Designing a minibinder against an ASCH domain-containing protein

The target was an ASCH domain-containing protein from Erwiniaceae, and the sequence used may represent just one domain of it.

Target sequence: MQYLEIVPRLIPAVRNGTKRHTIRWQEGAVRCGPLTYINQQDPSERLVVWVTEVKTMSLSQAADYLGMSAEWPDPIMLAGMREHYPAIELDSAVVIIHHLSPAATQARFDAGDV

The site centred on a helical stretch of the target from Asp74 to His84, with Trp72 just before it. Nearby lay Arg9 and Leu10 on another helix, Lys19 in a loop, and a strand carrying Ile23 and Arg24. The binder was a 67-residue miniprotein that met this surface with two helices and a short tail.

Starting binder: MNFENGDFETEEERREYMKEQLKRMLRIMKTLREYYRSKGIDLSDEQLEEIVLKNWEHLDQFNEASQ

Backbone model:
């Protein structure tokens, strides 16, 4: 079973389906299929999502890829990532993990898809 | 920064919150200073602070996307 920790304040957005991706650095391989988000401060709280796509790119390309170039110019994006990963650089390879909402994931399981 | 002092239960809570916000701002300013120096641009503390404040919401938005 693959899993990622998530900060508690982001769990509502995952649960309601507005957070459909996460950007990670040096956290191990993630593949398409089921993924469990684990509340960093309460390991008994978990959400299952279905990973649909995993993209690797330099951090410098992430804002354009996500359509956020106006909001996240390079220095802002770098500063934001360094709040989680102090050693990250613009040329660091990040993984952008796309996934379904928990509700859509559950519907996929209920329909017998794998 | 649009922080209001009226939302805290105690003066200690207000001071700790403001201290953590200052630490965050200084860390972000360090990254911005390094970035602009790599471009040959040496911004003042006041200029860096202005950039952080103008982009505070976008930094929060990106923080949400990166975790």
């Amino acid at each position: 079973m693959q899993y990622l920790e998530i900060v508690p304040r982001l769990i509502p957005a995952v649960r309601n389906g507005t957070k459909r991706h996460t950007i990670r650095w040096q956290e191990g391989a993630v593949r398409c299929g089921p993924l469990t988000y684990i509340n960093q401060q309460d390991p008994s709280e978990r959400l299952v999502v279905w990973v649909t796509e995993v993209k690797t790119m330099s951090l410098s390309q992430a804002a354009d890829y996500l359509g956020m170039s106006a909001e996240w110019p390079d220095p802002i994006m770098l500063a934001g990532m360094r709040e989680h990963y102090p050693a990250i650089e613009l040329d660091s390879a990040v993984v952008i993990i796309h996934h379904l909402s928990p509700a859509a994931t559950q519907a996929r399981f209920d329909a017998g898809d794998v | 920064m649009n922080f209001e002092n009226g939302d805290f239960e105690t003066e200690e809570e207000r001071r700790e919150y403001m201290k953590e916000q200052l630490k965050r701002m200084l860390r972000i300013m360090k990254t911005l200073r390094e970035y602009y120096r790599s471009k040959g641009i040496d911004l003042s503390d006041e200029q860096l602070e202005e950039i952080v404040l103008k982009n505070w919401e976008h930094l929060d938005q990106f923080n949400e996307a990166s975790q």

The structures and binding effects described here, however plausible, were all computed and never measured. Each design was made from the best one up to that point, the working design, and compared with it.

1. The first design combined Arg24Pro and Tyr36Lys in the binder's first helix. Arg24 had formed a salt bridge with the target's Glu83, and Tyr36 had rested against its Pro75. With both changes made, predicted binding fell sharply. Pro24 only grazed Glu83, and Lys36 found no lasting partner. Proline may have strained the helix, and lysine may have been a poor substitute for a ring beside Pro75, but the two effects could not be separated. The starting binder remained the working design.

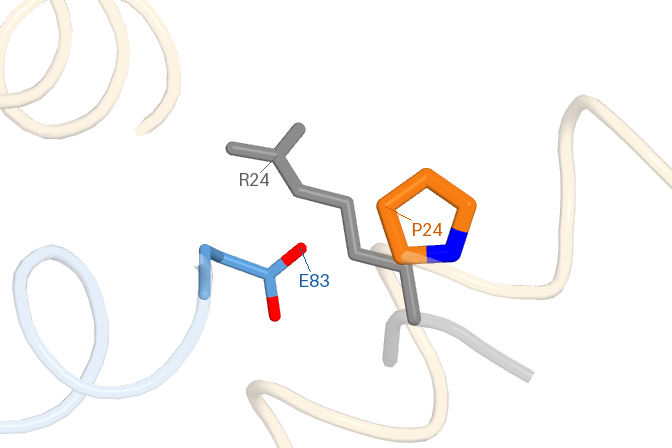
Arg24Pro near the target's Glu83, with the old side chain in gray, the new one in orange and target residues in blue. Here and below, any dashes link polar atoms that lie close in one sampled model; only those that persist from model to model count as bonds in the text.

2. Next came Gln61Phe in the second helix, where the glutamine had leaned on the target's Trp72. This made essentially no difference to predicted binding. The binder shifted, the new ring settled against the target's Lys19, and the binder's Asp60 formed a salt bridge with the target's Arg9. One set of contacts seemed to have been traded for another of similar worth, and the change was not kept.

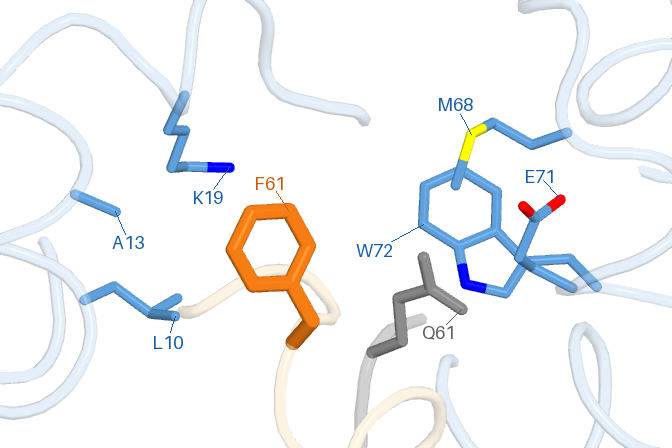
Gln61Phe with the target's Leu10, Ala13, Lys19, Met68, Glu71 and Trp72.

3. Glu34Leu replaced a first-helix residue that had made a salt bridge with the target's Arg82. The variant was expected to be just as able to bind, and Glu34 stayed. Leucine made no steady contact with the target, so the bridge apparently counted for little, as is common when water competes for both charges.

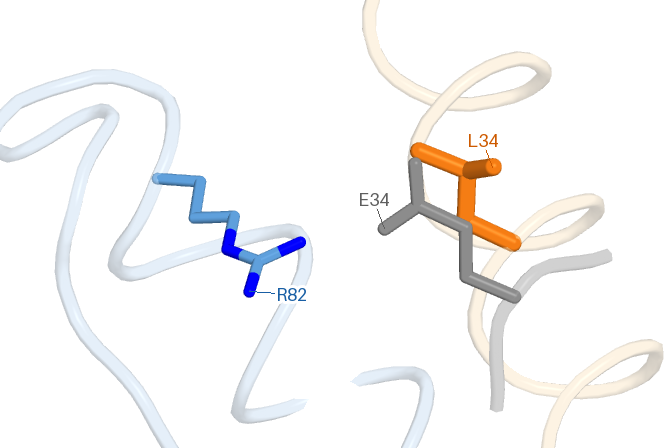
Glu34Leu beside the target's Arg82.

4. Ser66Ala lay at the end of the second helix, where the serine had brushed the target's Thr22, Ile23, Arg24, Met81, His84 and Tyr85. This variant was predicted to be a better binder than the working design. Alanine stayed in light contact with Thr22, Ile23 and Met81, while the binder's Gln67 gained a backbone hydrogen bond to the target's Lys19. A small, nonpolar, helix-favoring residue may have suited this close spot better than a hydroxyl with no clear partner. Ala66 was carried forward.

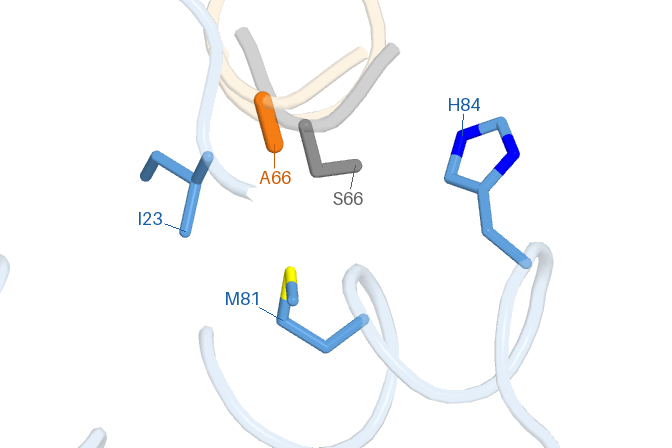
Ser66Ala with the target's Ile23, Met81 and His84.

5. Tyr35Phe removed the hydroxyl from a first-helix ring that had lain against the target's Asp74, Pro75 and Leu90. On evaluation, the binder was expected to hold as strongly as the working design. Phenylalanine kept the same neighbors, suggesting that the ring did the work and the hydroxyl was dispensable. Tyr35 was retained.

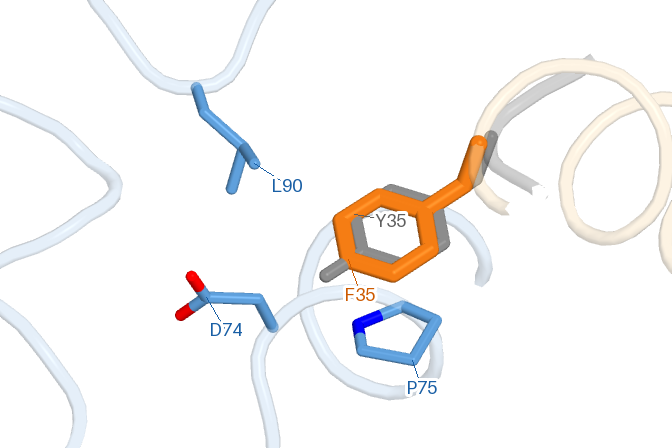
Tyr35Phe with the target's Asp74, Pro75 and Leu90.

6. Tyr35Arg was paired with Ala66Pro. The tyrosine had covered the target's Asp74, Pro75 and Leu90, and the alanine had sat lightly by its Thr22, Ile23 and Met81. This variant was predicted to bind far worse and was dropped. It could not be placed on the target with any confidence, so no new contacts could be read. Putting a charge in place of the ring could have been responsible, as could proline's distortion of the helix end, or both.

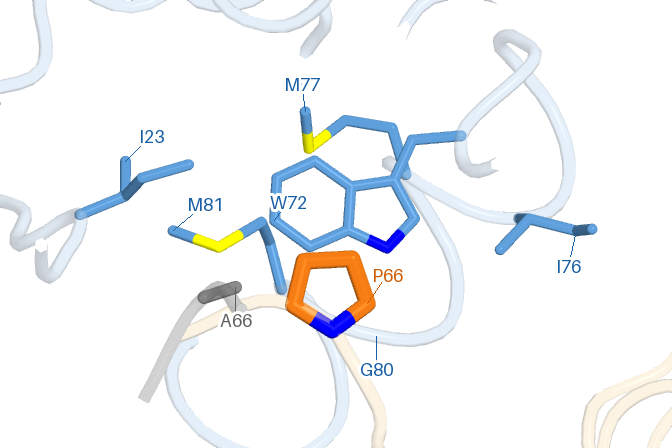
Ala66Pro with the target's Ile23, Trp72, Ile76, Met77, Gly80 and Met81.

7. Glu34Asp and Asn55Asp placed an aspartate in each helix. Glu34 had paired with the target's Arg82, and Asn55 had touched its Ile76. When both were changed, predicted binding dropped steeply, and neither was kept. Asp34 no longer reached Arg82, Asp55 remained against Ile76, and the binder's Asn63 lost its packing with the target's His84. Since leucine had given up the same bridge harmlessly, likelier causes were a charge pressed against hydrophobic Ile76 or aspartate's poor fit in helices.

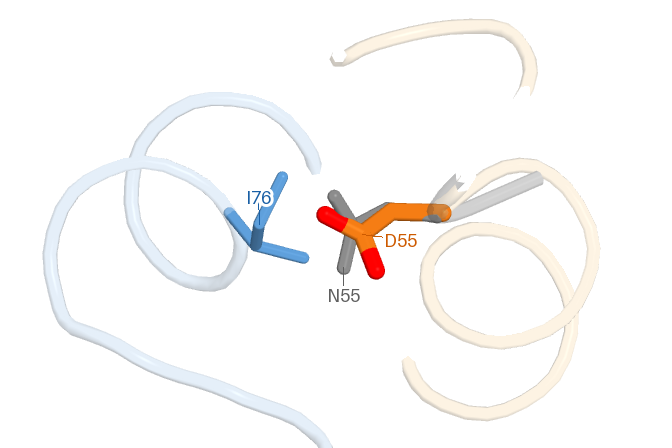
Asn55Asp beside the target's Ile76.

8. Ile28Met came with Ala66Lys. Ile28, in the first helix, had just reached the target's Ala79 and Glu83, while Ala66 had been near its Thr22, Ile23 and Met81. Together the changes were predicted to impair binding. Met28 pressed more fully on Ala79 and Glu83, but the binder moved and Lys66 ended up against the target's Gln40. Hydrogen bonds to the target's Trp72, Glu83 and Lys19 were lost, and the binder's Arg24 approached the target's like-charged Arg9. Lysine may have been too long for alanine's place, though methionine's share was unknown. Both changes were set aside.

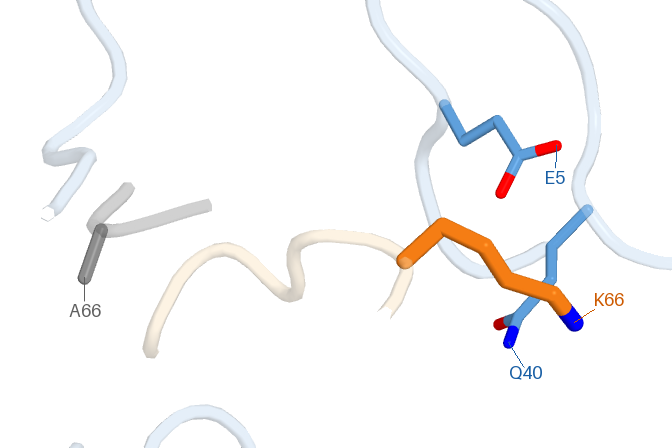
Ala66Lys with the target's Glu5 and Gln40, the old binder laid onto the new pose.

9. Leu59Met altered a second-helix residue that had nestled against the target's Ile76 and Ala79. The change was expected to leave the binder less able to bind, so Leu59 stayed. Methionine touched the same residues, and the contacts did not explain the loss. Its longer, more flexible chain may have been costlier to hold in place.

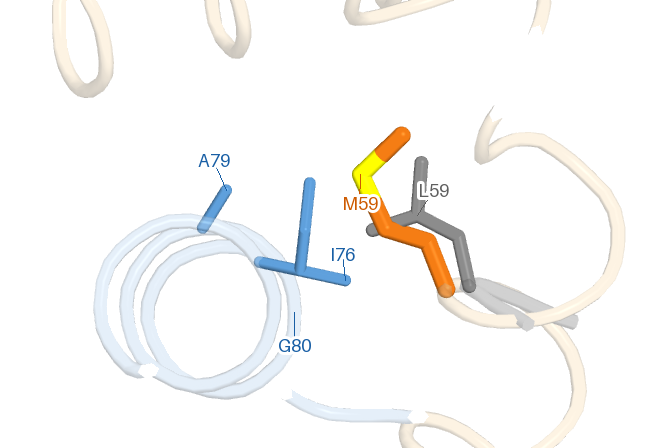
Leu59Met with the target's Ile76, Ala79 and Gly80.

10. Met25Leu concerned a first-helix residue with no regular contact with the target. The variant was predicted to be as good a binder as the working design. Leucine also stayed clear of the target, and one hydrophobic residue presumably served as well as the other away from the interface. Met25 was left in place.

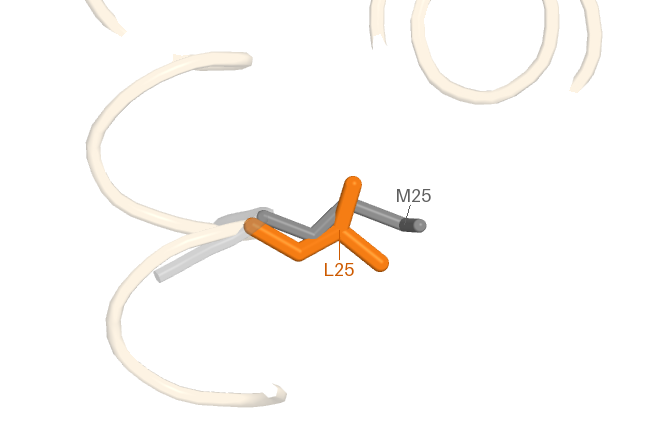
Met25Leu, with no target residue close enough to be drawn.

11. Leu32Ala and Tyr36Asn changed neighbors a turn apart in the first helix, both of which had rested on the target's Pro75. This binder was computed to bind much more weakly than the working design and was discarded. Ala32 scarcely reached Pro75, and Asn36 had no steady partner. The binder's Tyr35 gained a hydrogen bond to the target's Asp74, but contacts with its Arg82, Ala79 and Arg9 were lost elsewhere. Shrinking both side chains probably uncovered Pro75 and loosened the wider fit.

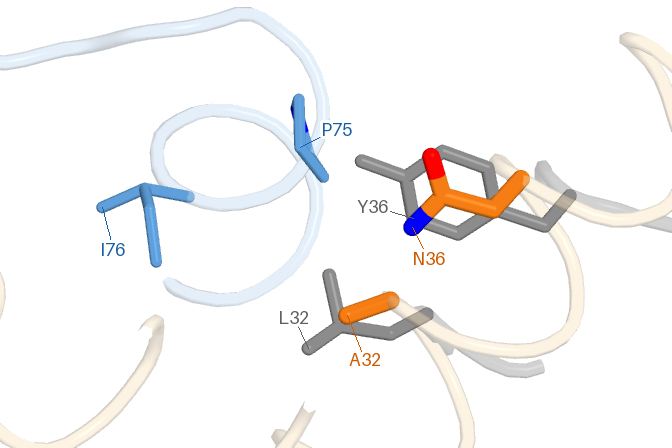
Leu32Ala and Tyr36Asn with the target's Pro75 and Ile76.

12. Leu32Phe put an aromatic ring where leucine had met the target's Pro75. The variant was modelled to bind about equally well. Phenylalanine reached Ile76 and Ala79 as well as Pro75, but the binder's Leu59 lost touch with Ala79, its Asn63 left the target's His84, and hydrogen bonding to the target's Trp72 was rearranged. The extra bulk seemed to displace about as much as it added, and Leu32 remained.

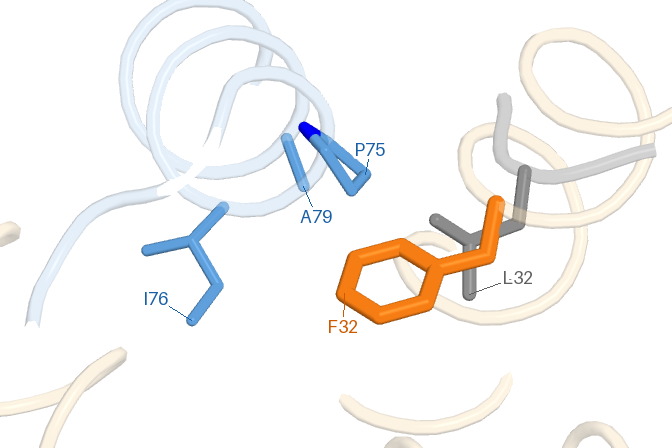
Leu32Phe with the target's Pro75, Ile76 and Ala79.

13. Glu34Arg was combined with Ala66Glu. Glu34 had bridged to the target's Arg82, and Ala66 had lain close to its Thr22, Ile23 and Met81. With these changes, predicted binding went down a long way, and neither was adopted. Arg34 now sat near Arg82, positive against positive. The binder shifted, Glu66 moved against the target's Gln40, and the binder's Asn63 lost its hydrogen bonds to the target's Arg9 and Glu83. Repulsion may have contributed, and the resemblance to the Lys66 design suggested that a long, charged residue did not fit at position 66.

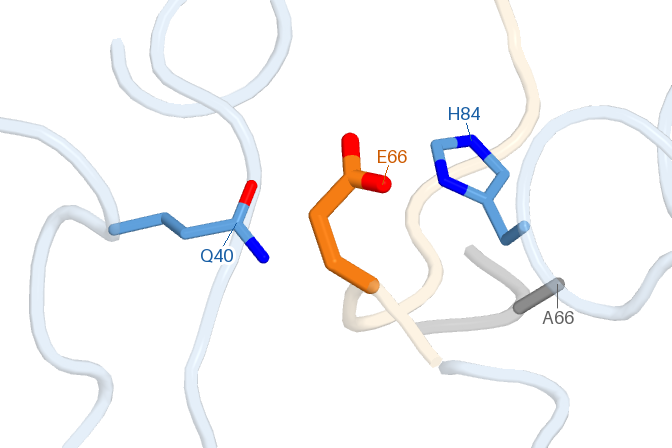
Ala66Glu with the target's Gln40 and His84, the old binder laid onto the new pose.

14. Phe62Ala and Glu64Asp both fell in the second helix. Phe62 had lain among the target's Ile23, Trp72, Met77, Gly80 and Met81, while Glu64 had touched its Leu10 and made a backbone hydrogen bond to its Lys19. The pair was predicted to improve binding. Ala62 still met Trp72, Met77 and Gly80, and Asp64 kept the glutamate's contacts while adding a salt bridge to the target's Arg9. The binder's Arg27, Ile28 and Asn63 made new contacts with the target's Glu83, although Asn63 gave up its hydrogen bonds. Removing the ring may have let the helix settle, and the shorter acid may have been better placed for Arg9, but neither was tried alone. Both entered the working design.

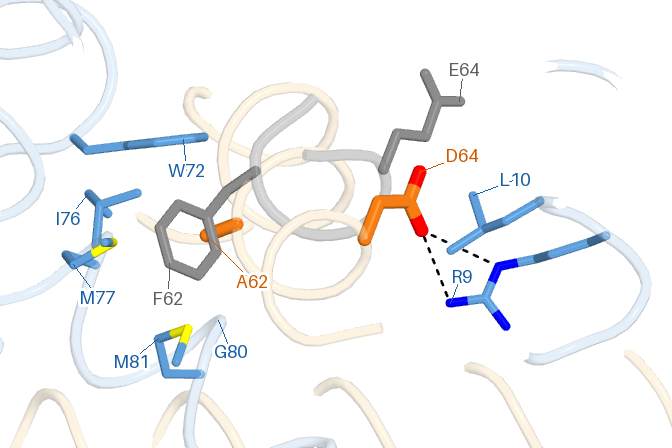
Phe62Ala and Glu64Asp with the target's Arg9, Leu10, Trp72, Ile76, Met77, Gly80 and Met81.

15. Leu32Val and Tyr36His again changed two residues that had rested on the target's Pro75. This variant was computed to be just as able to bind, and it was not taken up. Val32 only skimmed Pro75 and the target's Ala79, but His36 stayed against Pro75. Unlike lysine or asparagine, histidine preserved a flat ring there, which may have been enough.

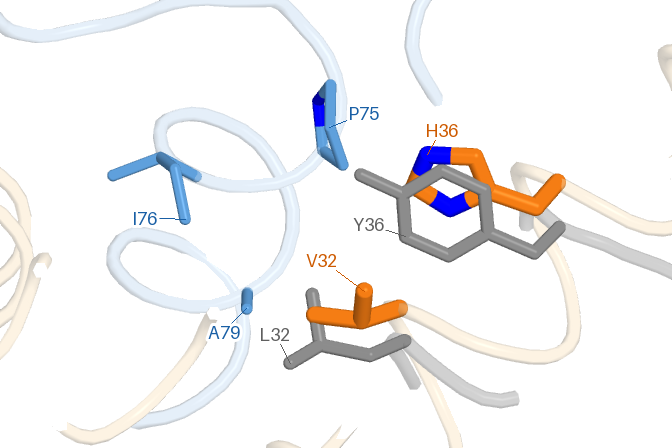
Leu32Val and Tyr36His with the target's Pro75, Ile76 and Ala79.

16. Arg24Tyr was joined by Leu59Thr. Arg24 had formed its salt bridge with the target's Glu83, and Leu59 had touched its Ile76 and Ala79. The variant was expected to be as good a binder as the working design, which stayed unchanged. Tyr24 lay against Glu83 without a bridge, and Thr59 kept only Ala79, while the binder's Ile28 moved from Glu83 to Ala79. That adjustment may have compensated for the smaller threonine. Neither the Arg24 bridge nor leucine's full bulk appeared essential in this setting.

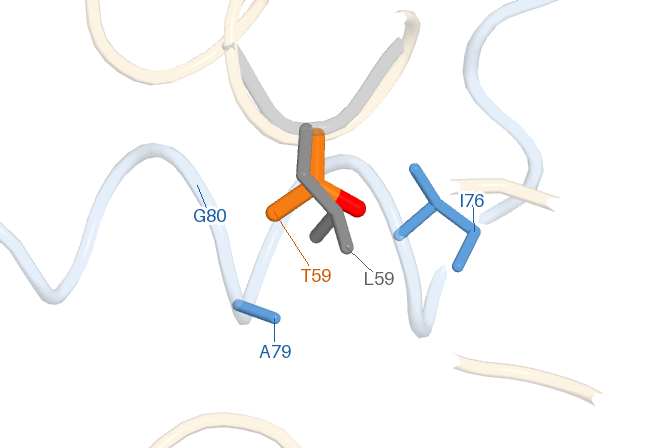
Leu59Thr with the target's Ile76, Ala79 and Gly80.

17. Leu32Val was then evaluated alone, shortening the side chain that had met the target's Pro75. The binder was predicted to bind as strongly as the working design, and Leu32 stayed. Valine made only glancing contact with Pro75 and the target's Ala79. Close packing from position 32 therefore seemed optional, at least with a ring still at position 36.

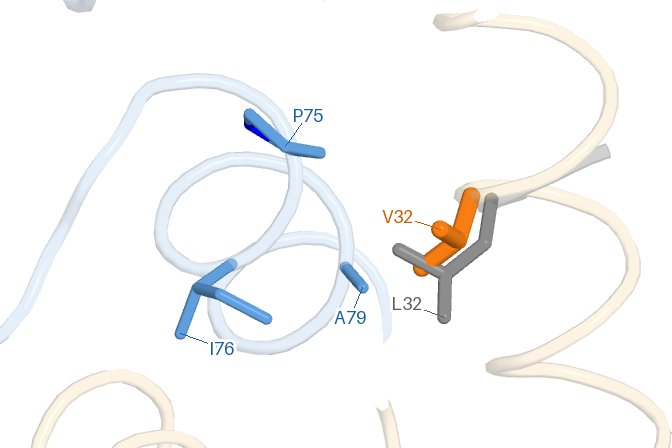
Leu32Val with the target's Pro75, Ile76 and Ala79.

The best design overall was number 14, carrying Ser66Ala, Phe62Ala and Glu64Asp. It was predicted to bind far better than the starting binder, and its interface was modelled with confidence.

Final binder: MNFENGDFETEEERREYMKEQLKRMLRIMKTLREYYRSKGIDLSDEQLEEIVLKNWEHLDQANDAAQ

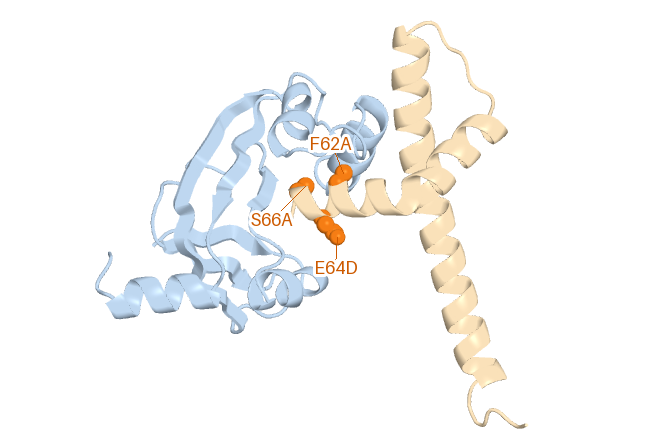
The whole final complex, with the target in pale blue, the binder in pale orange and the side chains that differ from the start as orange spheres.

The predictions favored a binder whose first helix covered the target's Pro75 with rings: tyrosine or phenylalanine at position 35, and tyrosine or histidine at 36. Position 32 accepted valine, leucine or phenylalanine. In the second helix, they favored leucine over methionine at 59 and, tentatively, an uncharged residue at 55 beside the target's Ile76. Toward that helix's end, they favored alanine at 66 near the target's Met81, and alanine at 62 against its Trp72, Met77 and Gly80, together with aspartate at 64 facing its Arg9. The salt bridges from binder positions 24 and 34 appeared dispensable.

What the predictions discouraged came mostly from paired changes, so it was less certain: proline in the helices, long charged residues at 66, a positive charge facing the target's Arg82, and stripping the rings away from its Pro75.